# Shaping a minibinder against a SpoIIAA-like protein from Agitococcus

A leucine on one helix of this SpoIIAA-like protein from Agitococcus sits in a hydrophobic patch, with side chains from the starting minibinder gathered around it. All structures and outcomes here are computed, so anything said about binding is a prediction rather than a measurement.

Target sequence: MTVTVDFEANQLLVLRGSGILTHEEFTQSKQAVAALLKQHGKLAIMIVIEEDFSQLQELADWHDTELDAFIQQHVTSLAILGSEKWSAAAQLFFLSGLVAFPIKYFPLAHEPLARAWLMP

Starting 79-residue binder: QERLVRRFRRKLRRRLRRHREEEHEEHEEHEEHEHGRRGYYALAMAVLREFFAYYRVDAFTEEIPDRIKEEIREALRAA

Structure prediction before any mutation:
């Protein structure tokens, strides 16, 4: 299992990705996130790109976008943690500057700063 | 770099044109509202995912992300 989705008591969703992420894992994680947003309303999200993360498997085949609009409407802010090599691609992947909520990228060692930024 | 942005623009425009044609057919068979612009964002994300599959992560540096975002903004305005 290369993706985890955890709901924390302070209205925060934490997603962690490692290794090679499959299409099925991505779809299942989106379904889990959408269900939590339906249950709790708008939430802050923290995405952690673990150091051993290497790729999104067969990404060209990931055409399922039905939940993406719903999720984008239910996020208050998004923090992404990872190594510097993923910074620009990850922010683009999540459409930073195009969606209605702020997105900020942090080094992995700066998780406390990301949490503070998410929860003013 | 310039070549990547031009390829993105071309593929995005093609996919949006096909998407418009499919929506018109669906509208005639099954009436739905308010999915046009949201459908365009979703389609842009799908095209972008294709590009992430074909290019190394280090291709998306400097001005490339901003130029890709502008192509998406322009496509949404044209829709």
């Amino acid at each position: 299992m290369t993706v985890t989705v955890d709901f924390e008591a302070n209205q925060l969703l934490v997603l962690r990705g490692s290794g090679i992420l499959t299409h099925e894992e991505f779809t299942q994680s989106k379904q889990a996130v959408a269900a939590l947003l339906k249950q709790h309303g708008k939430l802050a999200i923290m995405i952690v790109i673990e150091e051993d993360f290497s790729q999104l498997q067969e990404l060209a085949d990931w055409h399922d976008t039905e939940l993406d609009a719903f999720i984008q409407q239910h996020v208050t802010s998004l923090a992404i943690l990872g190594s510097e090599k993923w910074s620009a691609a990850a922010q683009l992947f999540f459409l930073s500057g195009l969606v209605a909520f702020p997105i900020k990228y942090f080094p992995l060692a700066h998780e406390p700063l990301a949490r503070a930024w998410l929860m003013p | 770099q310039e070549r990547l942005v031009r390829r993105f623009r071309r593929k995005l425009r093609r996919r949006l044109r096909r998407h418009r044609e499919e929506e018109h057919e669906e509208h005639e068979e099954h009436e739905e509202h308010e999915h046009g612009r949201r459908g365009y964002y979703a389609l842009a994300m799908a095209v972008l995912r294709e590009f992430f599959a074909y290019y190394r992560v280090d291709a998306f540096t400097e001005e490339i992300p901003d130029r890709i975002k502008e192509e998406i903004r322009e496509a949404l305005r044209a829709a």

That leucine is the target's L92. The binder's second helix lies across it and its neighbors F93, L95 and L98, reaching as far as T65 and D68, while the third helix meets L92 and L98. Each variant is built on and compared with the template, the best design up to that point.

## P65→S

Binder P65, early in the third helix, only grazes the target's A88 and L92. With serine there, the variant ranks better and becomes the template. S65 rests against L92. Serine restores the backbone NH that proline lacks and allows more freedom, which may help this end of the helix settle onto the leucine.

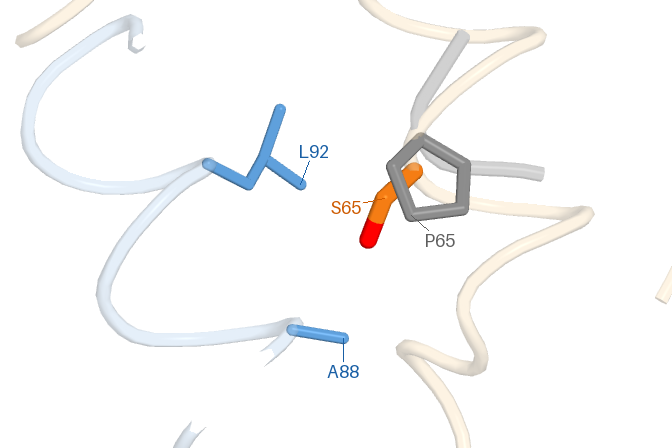
P65→S beside target A88 and L92, with the old side chain in gray, the new one in orange and target residues in blue. Only one of the repeated predictions is pictured each time, with dashes for its possible hydrogen bonds; some don't hold up in repeat predictions, and the text doesn't count them.

## F60→G

In the loop between the second and third helices, binder F60 covers the target's A89 and L92. The glycine variant ranks worse. Position 60 no longer holds any lasting contact, binder F52 leaves A89, and binder V57 leaves the target's W86. Contacts appear elsewhere, including hydrogen bonds to target Q72 and the backbone of W62, but apparently do not compensate. The ring probably both shields the hydrophobic patch and steadies the loop.

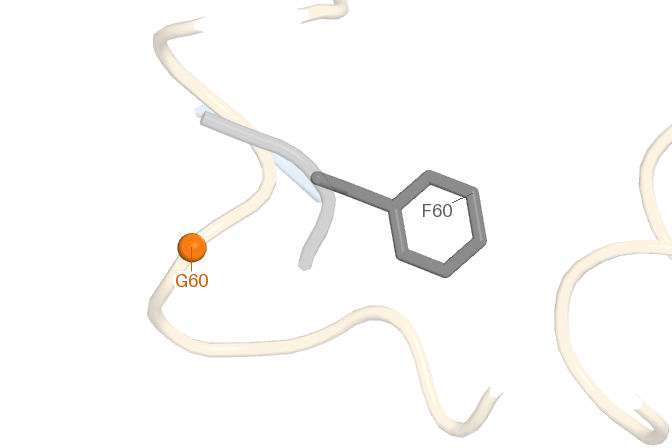
F60→G, with the old binder laid onto the new pose and no target residue near enough to draw.

## L48→H

Binder L48, on the second helix, meets the target's L92 leucine to leucine. Histidine ranks far worse. It actually reaches more of the target, touching L92, F93 and L95 and hydrogen-bonding to the L92 backbone, although binder Y41 loses L95. Burying a polar ring among these greasy side chains likely costs more than the hydrogen bond repays.

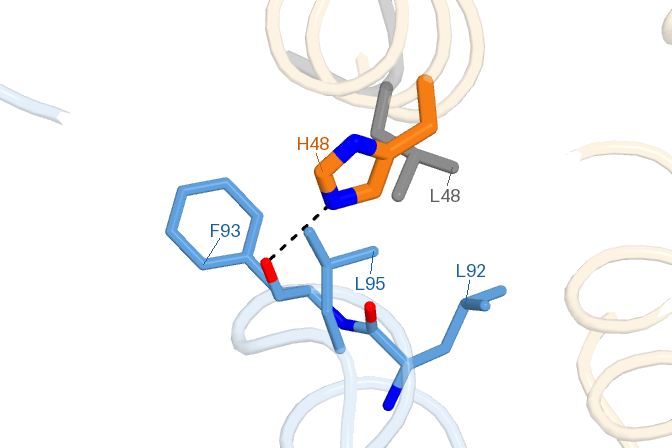
L48→H among target L92, F93 and L95.

## E62→I

Binder E62, at the start of the third helix, just brushes the target's A88. The isoleucine variant ranks far worse, and the binder can no longer be placed on the target with confidence. So faint a contact does not explain this. Possibly the glutamate matters for the binder's own shape, since acidic residues suit the first turn of a helix.

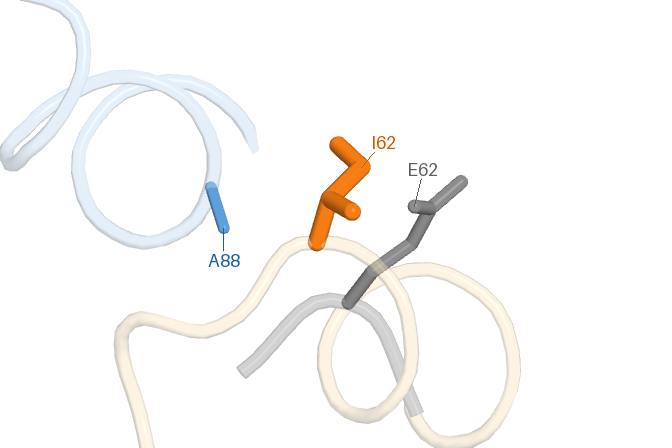
E62→I next to target A88.

## I68→V

From the third helix, binder I68 leans on the target's L92. Trimming it to valine leaves the ranking about the same, and the template keeps isoleucine. V68 still reaches L92, so a slightly smaller branched hydrophobe seems sufficient.

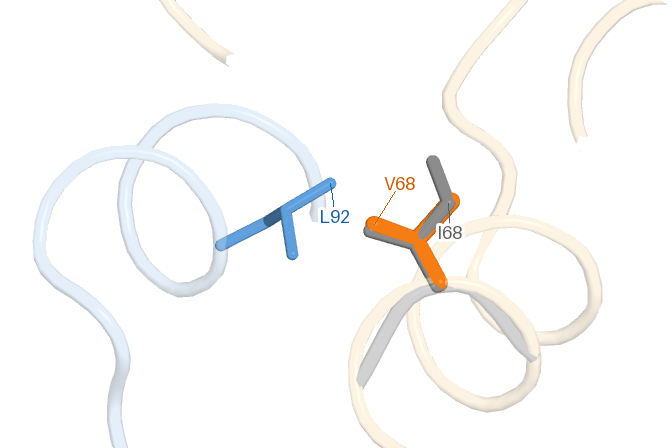
I68→V against target L92.

## A44→Q

Binder A44 lies in the second helix and has no persistent contact with the target. Glutamine ranks worse. It finds no partner either, and binder Y41, a turn away, loses its contact with the target's L95. The longer polar side chain may disturb its neighbors, although the evidence is indirect.

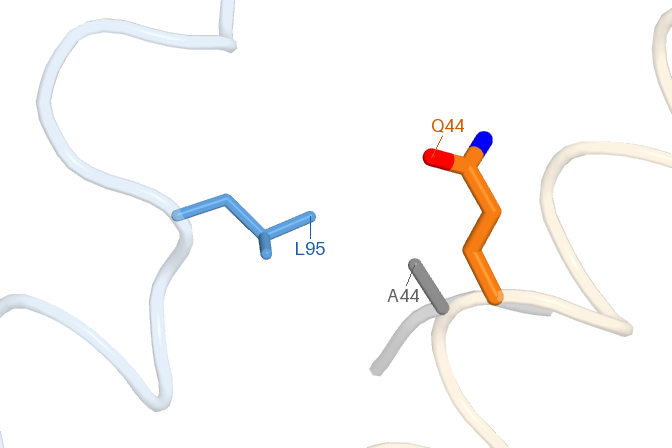
A44→Q near target L95.

## I72→Y

Binder I72, in the third helix, sits against L98 in a target loop. This variant ranks worse than the template. Tyrosine keeps the L98 contact, while along the second helix binder M45, R49 and F52 pick up the target's D68, W62 backbone and L59, respectively. The contacts offer no clear cause, but a bulky ring may nudge the helices into a less favorable arrangement.

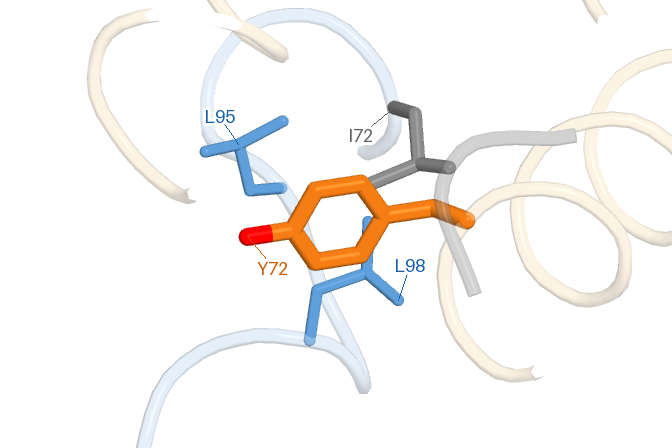
I72→Y with target L95 and L98.

## R18→A/A42→G

Binder R18, in the first helix, stays clear of the target, whereas binder A42, in the second, nestles against target T65, D68 and A69. Together the substitutions rank about level with the template, and neither is kept. A18 remains out of contact, G42 only skims T65, and binder M45 now touches T65 and D68. The methionine may make up for the missing methyl group, though the two substitutions cannot be judged separately.

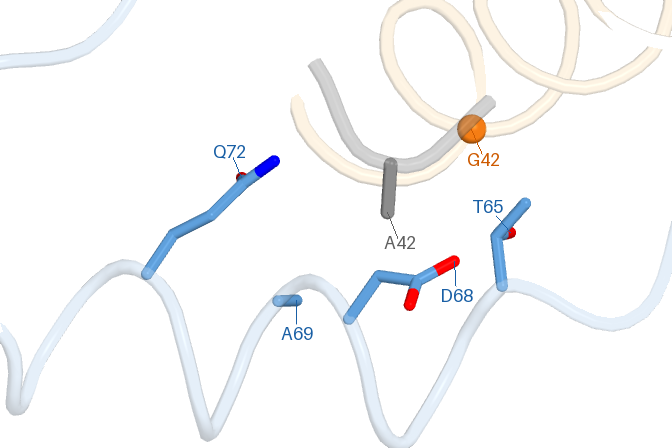
A42→G facing target T65, D68, A69 and Q72.

## A53→R

Toward the end of the second helix, binder A53 touches E58 in a target loop. Arginine makes no real difference to the ranking, so alanine stays. R53 maintains the contact and adds a salt bridge to E58. Such a pair at the edge of an interface competes with water and restrains a flexible side chain, which could cancel its benefit.

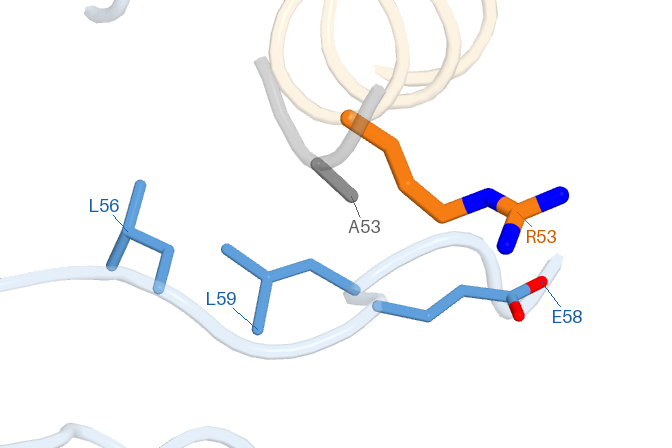
A53→R beside target L56, E58 and L59.

## K69→E

Binder K69, on the third helix, lies along the target's L92 and L98 and hydrogen-bonds to the backbone of S96. Reversing the charge gives a variant that ranks far worse. E69 retains only L98, and binder Y41 loses L95, despite new contacts with target L59 and A60 across the site. Lysine seems well suited here, with a hydrocarbon stem for the leucines and an amino group for a backbone carbonyl. Glutamate is shorter and cannot donate that bond.

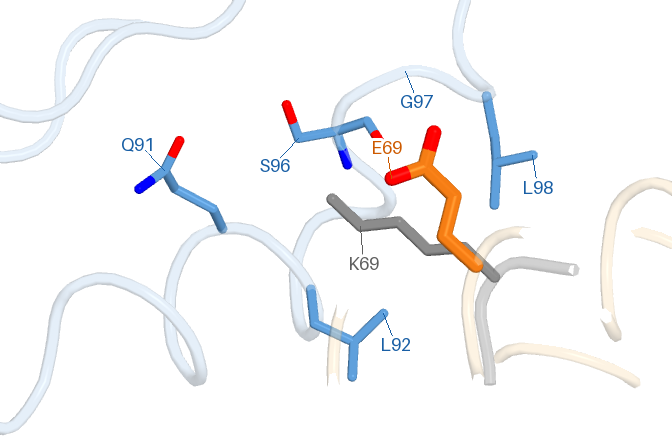
K69→E with target Q91, L92, S96, G97 and L98.

## K69→F

The same binder lysine, spanning target L92, S96 and L98, now becomes phenylalanine. The result ranks far worse, with no reliable docking arrangement to inspect. Hydrophobicity alone evidently does not replace lysine. Both replacements lack its flexible reach and its donor group, which suggests that these matter.

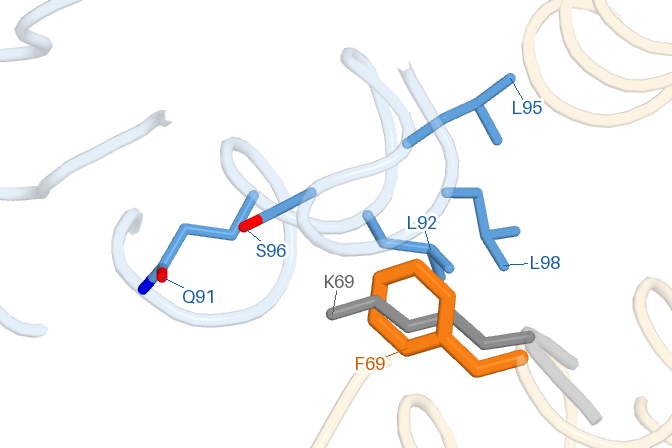
K69→F with target Q91, L92, L95, S96 and L98.

## L48→Y

Tyrosine takes the place of binder L48, which rests on the target's L92. It ranks far worse, and the prediction yields no trustworthy complex. Like histidine, tyrosine brings a rigid ring with a polar group, so this spot probably needs a compact, purely nonpolar side chain.

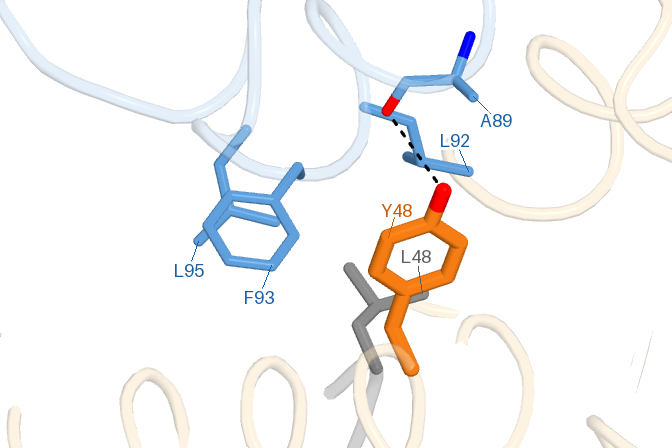
L48→Y amid target A89, L92, F93 and L95.

## S65→M

Binder S65, carried forward from the first variant, touches the target's L92. Methionine ranks worse. It reaches A88 as well as L92, but the extra surface brings no advantage. Since serine outranks both proline and methionine, the position seems to prefer a small, polar residue that lets the helix sit close.

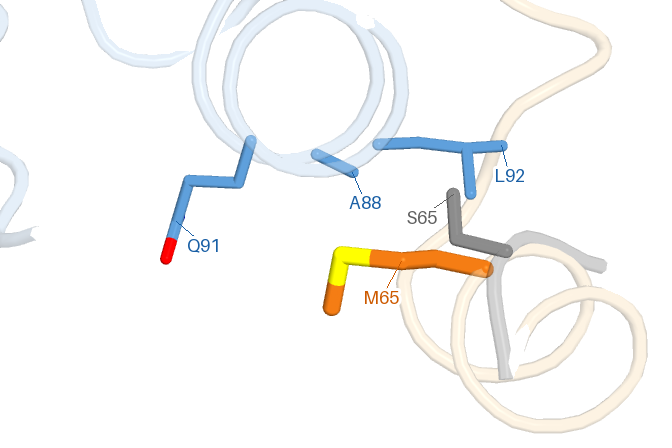
S65→M near target A88, Q91 and L92.

## L43→F/I72→V

Binder L43, in the second helix, makes glancing contact with the target's T65, and binder I72 touches L98. The ranking is essentially unchanged by this pair, and the template stands. F43 lies against target W62 and T65, binder R15, A46 and V47 also meet W62, and V72 holds on to L98. Either both substitutions are near neutral, or a gain around the tryptophan offsets a loss from the smaller valine.

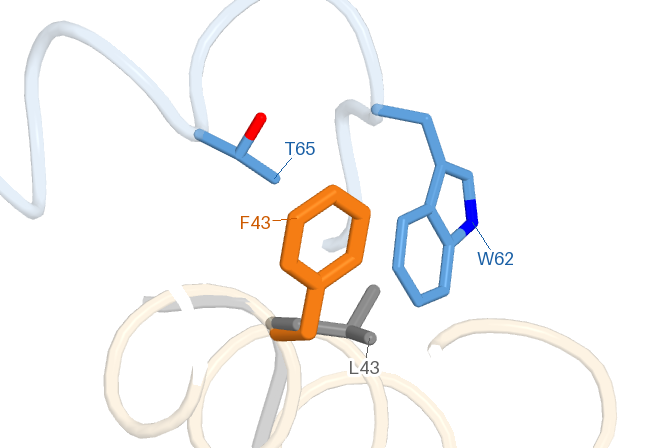
L43→F beside target W62 and T65.

## R38→Y

Near the start of the second helix, binder R38 touches the target's Q73. Tyrosine ranks better, and this variant takes over as the template. Y38 spreads across target A69, Q72 and Q73. A flat ring plausibly suits this partly polar helix face, covering the alanine and the glutamine stems while its hydroxyl can stay in water.

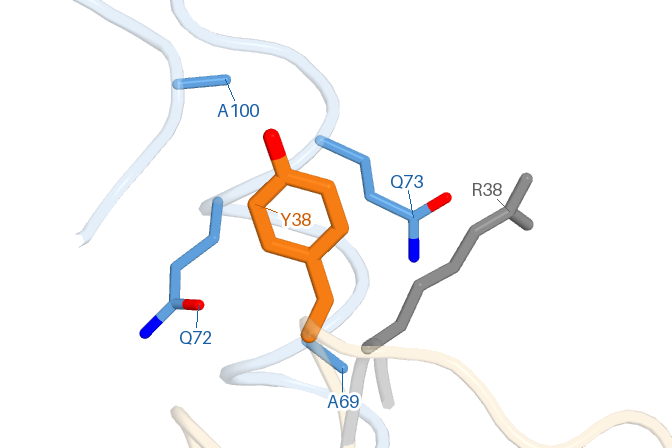
R38→Y with target A69, Q72, Q73 and A100.

## G39→I/Y41→L

Both positions lie early in the binder's second helix. G39 is only in marginal contact with the target's A69, while Y41 sits among target L95, L98 and V99 and hydrogen-bonds to the L98 backbone. The double variant ranks better, and both substitutions enter the template.

I39 leans on the target's E66, and L41 keeps the same hydrophobic partners as the tyrosine. The tyrosine's hydrogen bond is gone, but binder R37 now bonds to the L98 backbone, while binder L43 and R49 gain target T65 and A60, respectively. Replacing glycine may stiffen the helix, and leucine may fit the aliphatic cluster more snugly, but neither substitution can be credited alone.

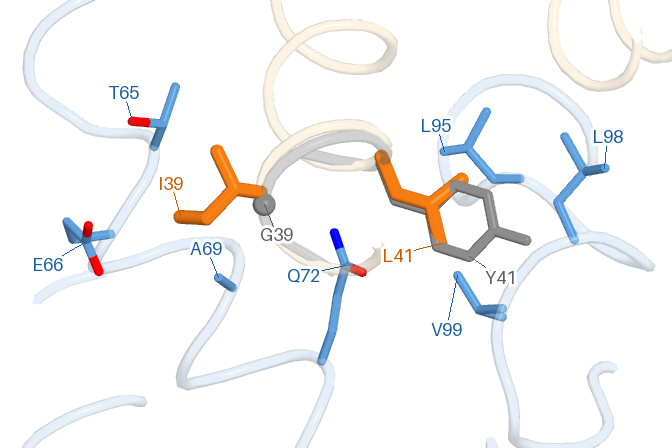
G39→I/Y41→L with target T65, E66, A69, Q72, L95, L98 and V99.

## E32→S

Binder E32, in the loop before the second helix, does not engage the target. Serine ranks about the same and is not adopted. It too stays out of contact, as expected for a position away from the interface.

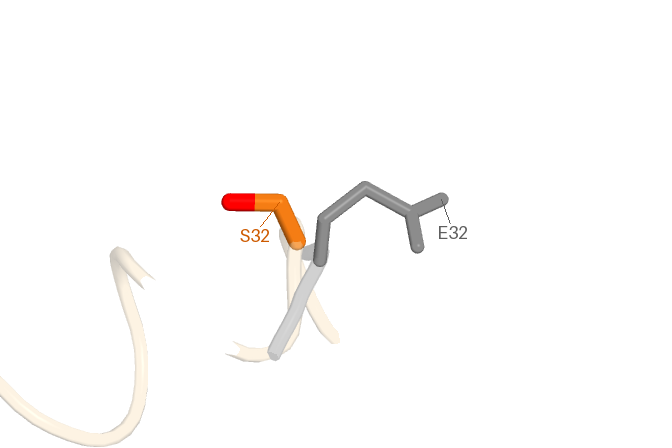
E32→S, with no target residue close enough to be drawn.

## What this target wants from a binder

The best design carries R38→Y/G39→I/Y41→L/P65→S. It ranks far better than the starting binder, and its interface is predicted with confidence.

Final sequence: QERLVRRFRRKLRRRLRRHREEEHEEHEEHEEHEHGRYIYLALAMAVLREFFAYYRVDAFTEEISDRIKEEIREALRAA

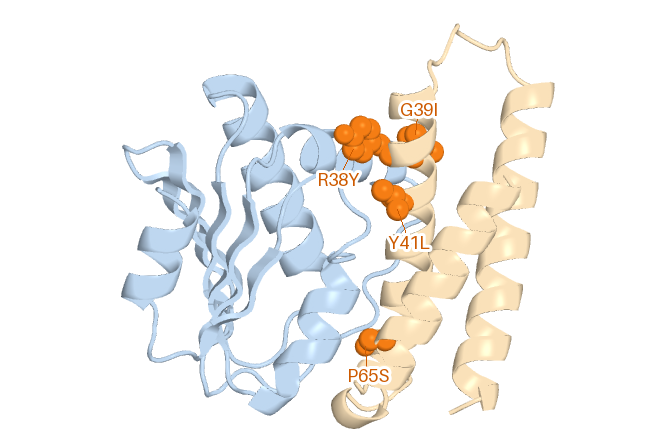
The whole final complex, with the target pale blue, the binder pale orange and the side chains that differ from the start as orange spheres.

The predictions favor close, nonpolar cover for the target's L92 and the patch around it. On the binder, that means leucine at 48, phenylalanine at 60, a branched hydrophobe at 68 and a small serine at 65. Around the target's L95 to V99 loop, they favor lysine at binder 69 for its bond to the S96 backbone, and aliphatic residues at 41 and 72. Against the target helix running from T65 to Q73, tyrosine does well at binder 38, as does isoleucine at 39 when paired with leucine at 41. Binder F52 and R49, the latter salt-bridged to target D68, also contact the target broadly, though no variant tests them.

The predictions disfavor polar rings at binder 48, glycine at 60, glutamate or phenylalanine at 69, and larger side chains at 44, 65 and 72. Binder E62 is best left in place despite its slight contact. Extra contacts are a poor guide by themselves: a salt bridge at the rim leaves the ranking unchanged, and a new hydrogen bond does not rescue a polar ring in the hydrophobic patch.